Designing a minibinder for a MaoC-like protein

How can a small protein grip a surface that mixes an exposed strand edge, oily side chains and charges of both signs? Covering the oily parts is favorable, but every polar group stripped of water needs a new partner. Our target is a MaoC-like domain-containing protein from Staphylococcus, and our binder has 72 residues. The structures and outcomes are all predictions, with no binding measurements behind them.

Target: MMQFSRGEVERYLSMVDDENPLHSSIVPGQFIVERCMATLGVTWMHFTINYRKSVMIGETLTIQNTDDQTIHILNQSQEVTIQISKN

Starting binder: MNYIVPLPIVPANPEELSEAPSAPPGEVTEEELEELKEELKEEAKKLGLESVEVIYKRLTEEEFEEYLEFLQ

Co-folded model of the target and the binder:
């Protein structure tokens, strides 16, 4: 289970993108993917990210890791927001 | 040595980009970084994306260690 606060998103952006301050309540997809893979301990060297839906600050996400090739990140409506596929 | 964090490939219209290749953050030589950029460009072509820019944020070693701890 993952959740992203405004403070965390702002800190992420300050670390990786000094010239792109937060303009909306949308969580950067790359941040979601990187925290997800760090949480799972996944060390894929190459992968493909499929962005299906925006994730809002404060939204609760569930990580679905049913095989060793694919990760789904679900919102509370059980919709896939992001899919990560091993290359 | 370069300590890099990948930034997403962002099109002018975000709704038009549904898939993008990526790689983990890491420590790479300049030669390894150039190889990684070419590999990601080739993967992007397979997804139908051409003329994309692969962008990495370069961090100091200290900043990179902080970043990895922050992800936890």
């Amino acid at each position: 289970m993952m959740q992203f606060s405004r403070g965390e998103v702002e800190r992420y952006l300050s670390m990786v993108d000094d010239e792109n301050p937060l303009h909306s309540s949308i969580v950067p997809g790359q941040f979601i993917v990187e925290r997800c893979m760090a949480t799972l301990g996944v060390t894929w060297m190459h992968f493909t990210i499929n962005y299906r839906k925006s994730v809002m600050i404060g939204e609760t996400l569930t990580i679905q890791n049913t095989d060793d090739q694919t990760i789904h990140i679900l919102n509370q409506s059980q919709e896939v927001t992001i899919q990560i596929s091993k290359n | 040595m370069n300590y890099i964090v990948p930034l997403p490939i962002v099109p002018a219209n975000p709704e038009e980009l549904s898939e993008a290749p990526s790689a983990p953050p890491g420590e790479v030589t300049e030669e390894e970084l150039e190889e990684l950029k070419e590999e990601l460009k080739e993967e992007a072509k397979k997804l139908g994306l051409e003329s994309v820019e692969v962008i990495y944020k370069r961090l100091t070693e200290e900043e990179f260690e902080e970043y990895l701890e922050f992800l936890q």

Mutations always belong to the binder. Each variant is built from, and compared with, the best design so far, called the reference.

Is S18G/A20V predicted to improve on the starting design? No, it is a step backward. These loop and strand positions keep their backbone hydrogen bonds to target Y51 and I49, and valine adds packing against Y51. However, binder E19 loses its hydrogen bond to target N50, which may help offset that gain.

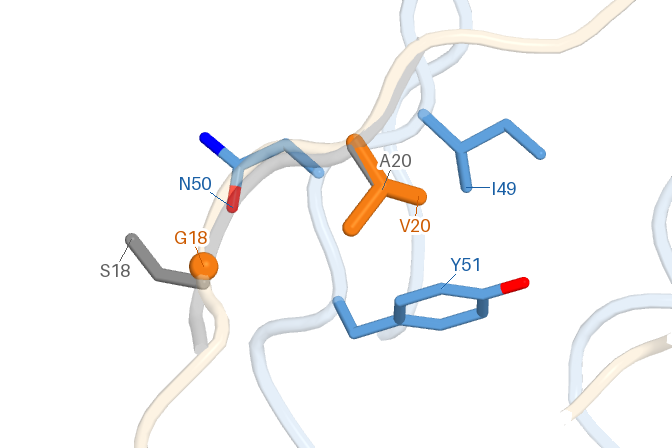
S18G/A20V beside target I49, N50 and Y51, with old side chains gray, new ones orange and target residues blue. The close-ups each come from a single predicted structure, whose polar contacts are dashed; the text follows the consensus of the predictions, so the two can differ.

Is it true that V5I/F70Q would outperform the reference? No, it is predicted to underperform. Strand position 5 still rests on target V16. Binder F70, in the second helix, lies against target E8, R11, Y12, M15 and F31. Glutamine hydrogen-bonds to the E8 backbone but gives up packing on E8 and M15, probably a poor trade.

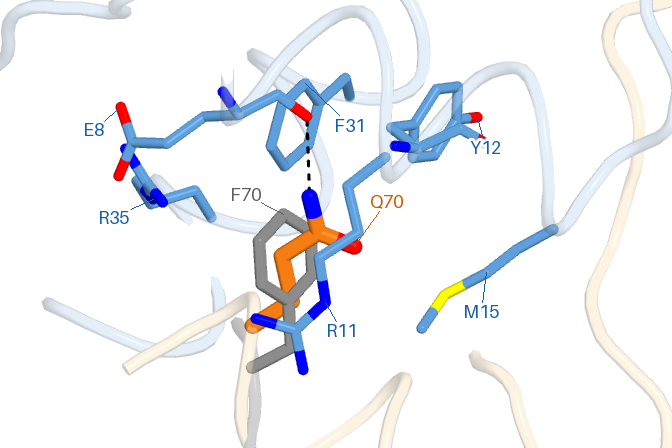
F70Q among target E8, R11, Y12, M15 and F31.

How does P8L/Y67H alter the predicted interaction? It weakens it. Strand position 8 loses a faint contact with target Q30. In the second helix, histidine preserves tyrosine's hydrogen bond to target E34 but does not reach V16, and binder E66 loses its salt bridge to target R11. The smaller ring may fill this space less well.

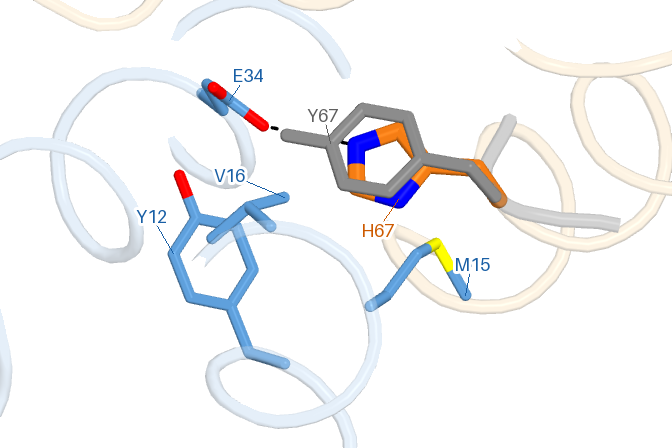
Y67H with target Y12, M15, V16 and E34.

Should we expect P21Y/S22A to be an improvement? No, it ranks lower. Position 21 remains peripheral. Binder S22 pairs with the backbone of target F47, packs against F47 and I49, and hydrogen-bonds to Q30. Alanine here only grazes the target, suggesting a loosened strand.

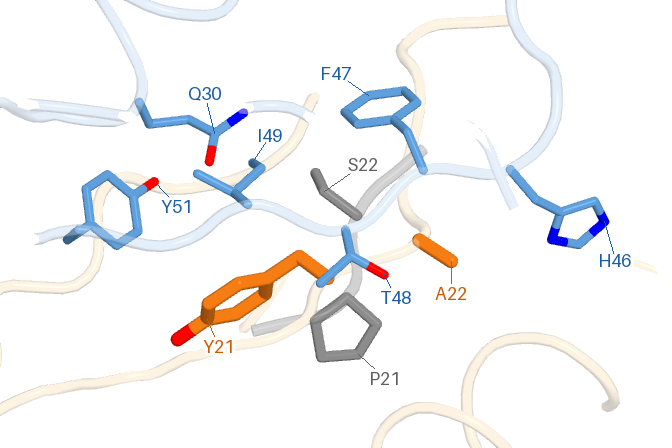
P21Y/S22A near target Q30, F47, T48 and I49.

True or false: would P8A/L59T bind better than the reference? False, it is predicted to do worse. These strand positions only brush target Q30 and M15, respectively, and threonine loses even that. New contacts appear elsewhere, so the interface offers no clear explanation.

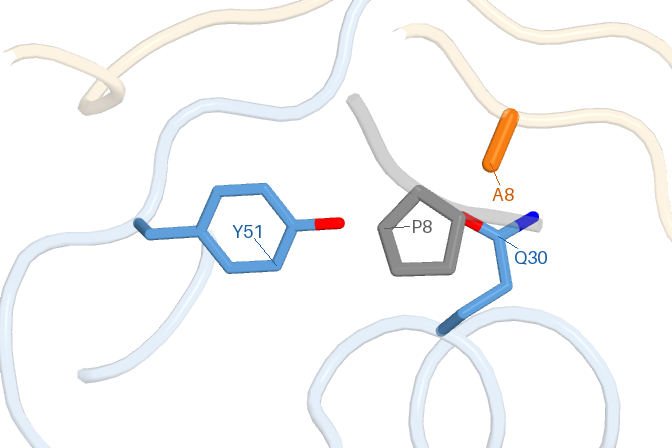
P8A with target Q30 and Y51.

What does P21F/A23D/E66Y/Q72M do to the modelled interaction? It greatly diminishes it. Of the replaced residues, only helical E66 has substantial contacts, a salt bridge to target R11 and packing on M15. Tyrosine cannot supply that charge, but the variant cannot be placed reliably, so the cause stays uncertain.

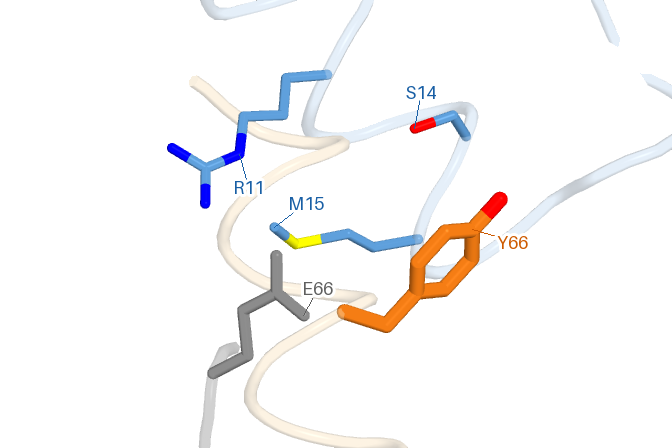
E66Y laid onto the reference's pose, near target R11, S14 and M15.

Is E19I/P21A predicted to be a gain? No, it is a setback. On the pairing strand, binder E19 hydrogen-bonds to and packs against target N50, whereas isoleucine merely skims it. Position 21 stays marginal, although removing proline may also make the backbone more flexible.

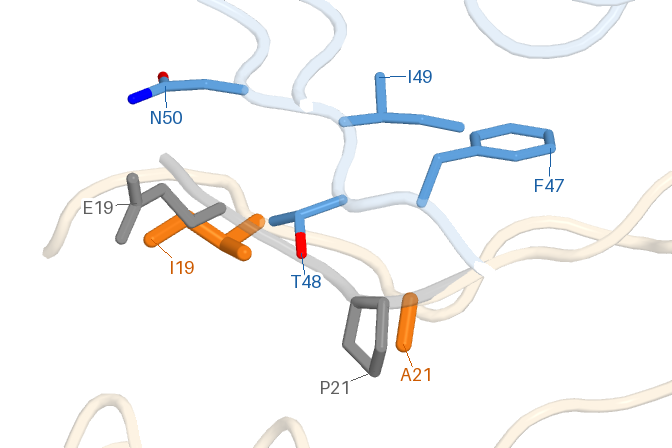
E19I/P21A along target F47, T48, I49 and N50.

Is it true that A20V/G26Q would beat the reference? Yes, it is predicted to, and both mutations carry forward. Valine keeps the backbone bond to target I49 and adds packing on Y51, while glutamine lightly touches target M45. Branched valine suits a strand, but A20V also appeared in a losing pair, so its companion mutation seems to matter.

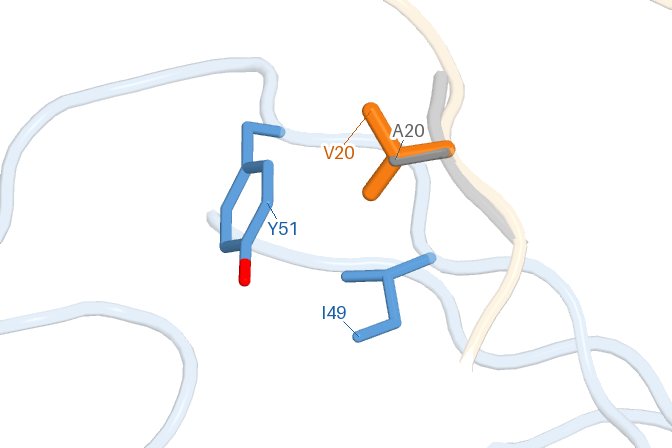
A20V beside target I49 and Y51.

How does Y67F/F70R change predicted binding? It weakens it sharply. Phenylalanine at 67 keeps its packing but lacks the hydroxyl that bonds to target E34. Arginine at 70 loses most of the former ring's packing and brings positive charge near target R11. Either change could be costly.

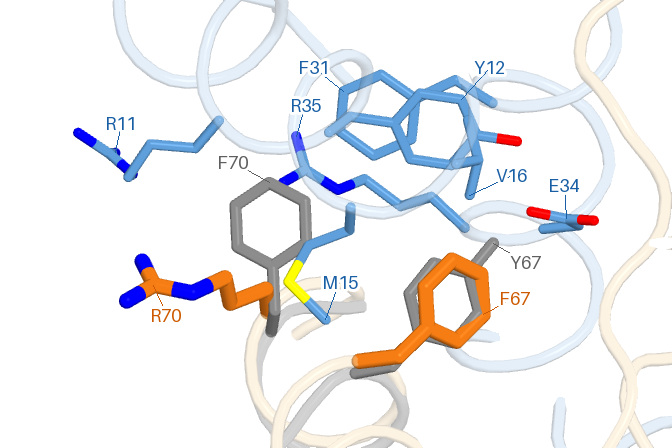
Y67F/F70R with target R11, Y12, M15, F31 and E34.

Do we expect L7N/S22A/A23G/F70W to improve matters? No, it is a large step backward. Asparagine gives up leucine's packing on target V16, and alanine loses serine's hydrogen bond to target Q30. Tryptophan covers the same patch as phenylalanine, but backbone bonds to target R35 and, elsewhere, Y51 disappear. The damage may be cumulative.

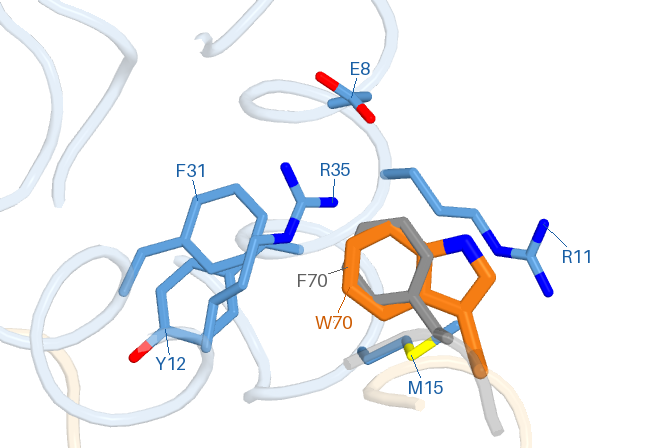
F70W among target E8, R11, Y12, M15, F31 and R35.

True or false: would S18A/Q26Y outperform the reference? False, its predicted binding is far worse. Alanine keeps the backbone bond to target Y51, and tyrosine gains packing on target M45. Losses elsewhere, including binder K57's salt bridge to target D18, may contribute, but hardly explain so large a drop.

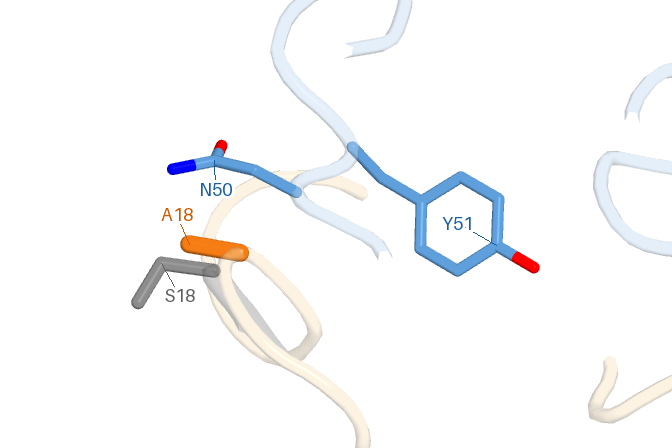
S18A beside target N50 and Y51.

What effect does E43Q/F70Y have on the computed interaction? It diminishes it. Position 43, in the first helix, loses its hydrogen bond to target H46. Tyrosine retains the ring's contacts and adds a bond to the backbone of target E8. The lost bond or the cost of burying a hydroxyl could be responsible.

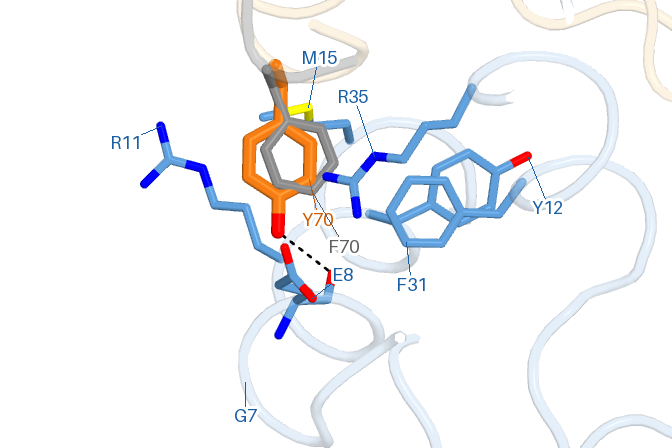
F70Y with target E8, R11, Y12, M15 and F31.

Is V20I/A23L/P25Q/Y67L predicted to be an advance? No, it falls far behind. The mutations remove binder P25, which leans on target E34, and the tyrosine that hydrogen-bonds to that same glutamate. With no dependable model of the complex, we cannot apportion the blame.

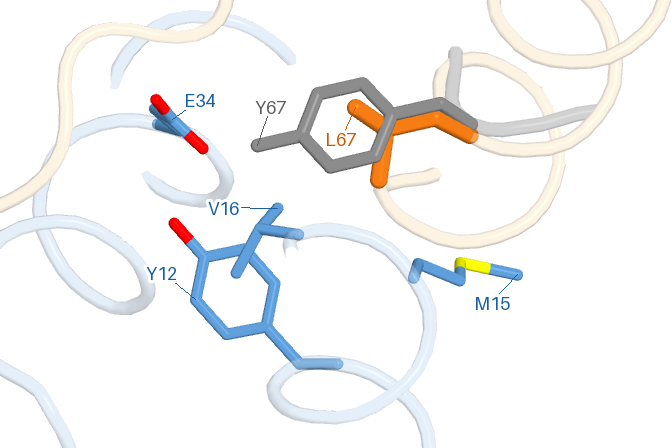
Y67L near target Y12, M15, V16 and E34.

Is it true that S22K/A23G/K57V/E66V would bind better? No, it is predicted to bind far worse. A long lysine replaces a small, closely packed serine, and the charges that pair with target D18 and R11 vanish. These are only plausible causes, since no trustworthy binding arrangement emerges.

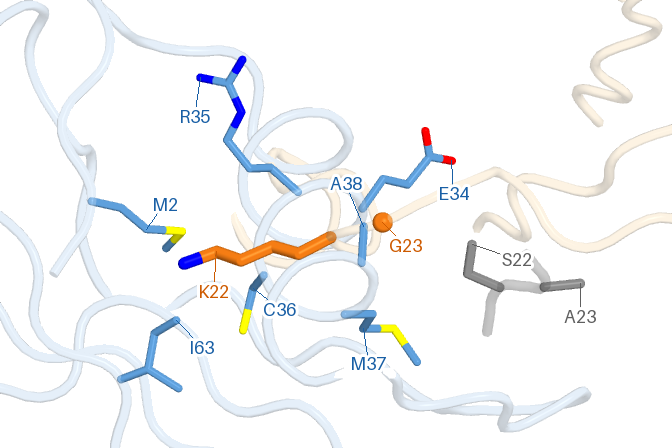
S22K/A23G laid onto the reference's pose, near target E34, R35 and A38.

How does L7R/S18G/E19K/L71I alter the predicted interaction? It enhances it, and this variant becomes the reference. Arginine on the first strand keeps the packing on target V16 and takes over the D18 salt bridge from binder K57. Helical I71 adds packing on target Y12 and R35 to that on F31 and E34. Positions 18 and 19 keep their contacts, while binder L17 settles against target Y51 and K53, perhaps helped by glycine's flexibility. No single mutation can claim the credit.

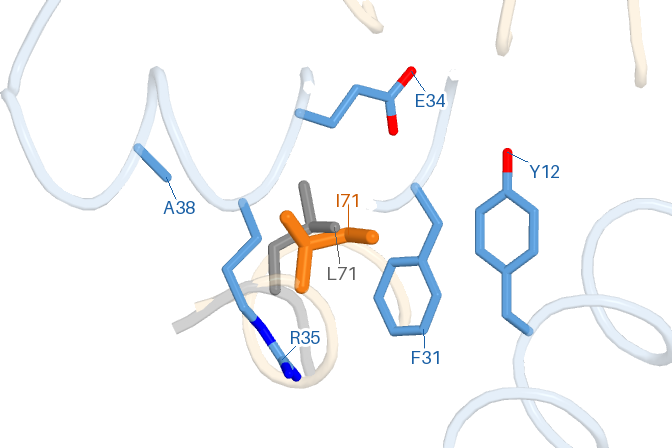
L71I among target Y12, F31, E34 and R35.

Should A23V/Y67S be expected to improve on that? No, it is a step back. Valine in the loop touches the target only lightly. Serine keeps contact with target M15 but loses Y12, V16 and the E34 hydrogen bond, suggesting that a hydroxyl needs the ring's reach to be useful here.

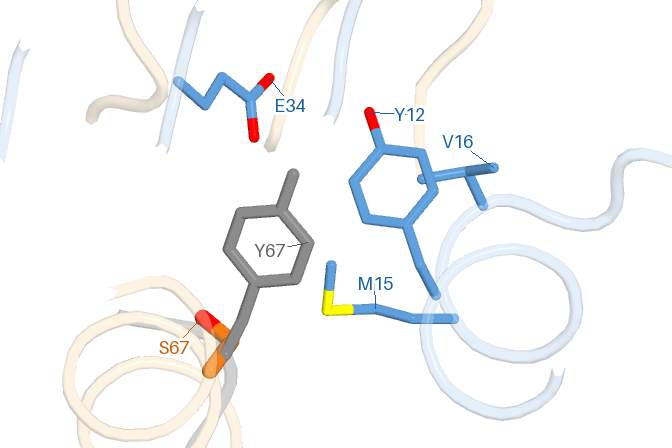
Y67S with target Y12, M15, V16 and E34.

True or false: would A23V/K57V outperform the reference? True, by prediction, and both mutations are kept. Position 23 remains peripheral, strand residue 57 still rests on target V16, and binder R7 gains packing on target Q30. With R7 already paired to target D18, the lysine may be dispensable, though neither mutation is tested alone.

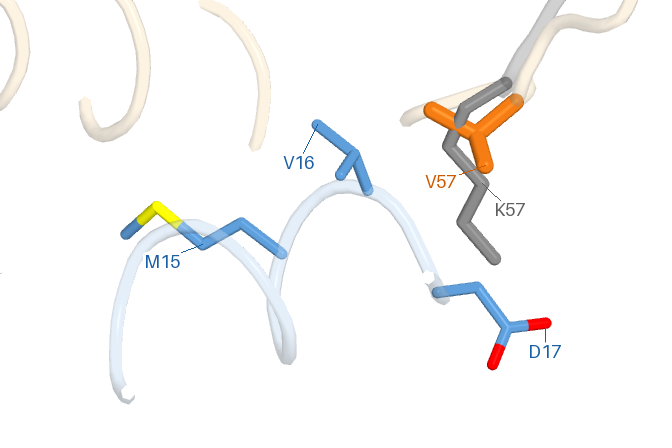
K57V beside target M15, V16 and D17.

The best design overall carries L7R/S18G/E19K/A20V/A23V/G26Q/K57V/L71I. It is predicted to bind far better than the start, with a confidently modelled interface.

Final binder: MNYIVPRPIVPANPEELGKVPSVPPQEVTEEELEELKEELKEEAKKLGLESVEVIYVRLTEEEFEEYLEFIQ

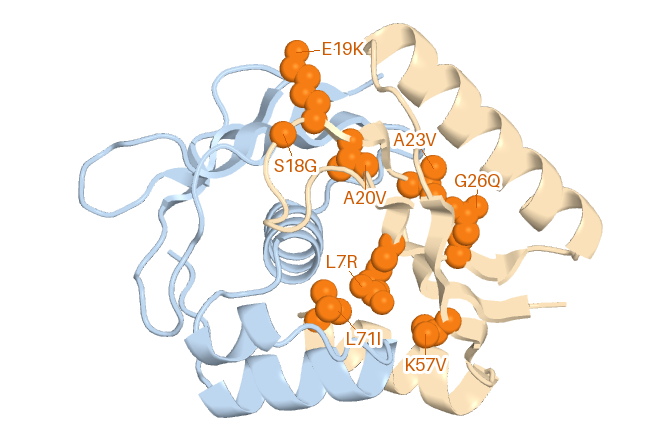
The final complex, with the target pale blue, the binder pale orange and side chains that differ from the start as orange spheres.

So what does this target want? The predictions favor a binder whose positions 18, 20 and 22 pair with the backbone of target Y51, I49 and F47, with valine at 20 and a small serine at 22. Against the target's helices, they favor tyrosine at 67 to pack and reach E34, phenylalanine at 70 to cover the patch around Y12, M15 and F31, and an aliphatic residue such as isoleucine at 71. Arginine at 7 suits the oily V16 and acidic D18 of the target, and with it present, valine serves at 57.

The predictions discourage replacing binder S22, Y67 or F70, even with close relatives, and placing positive charge beside target R11. Because every variant combines mutations, these preferences remain inferences about individual residues.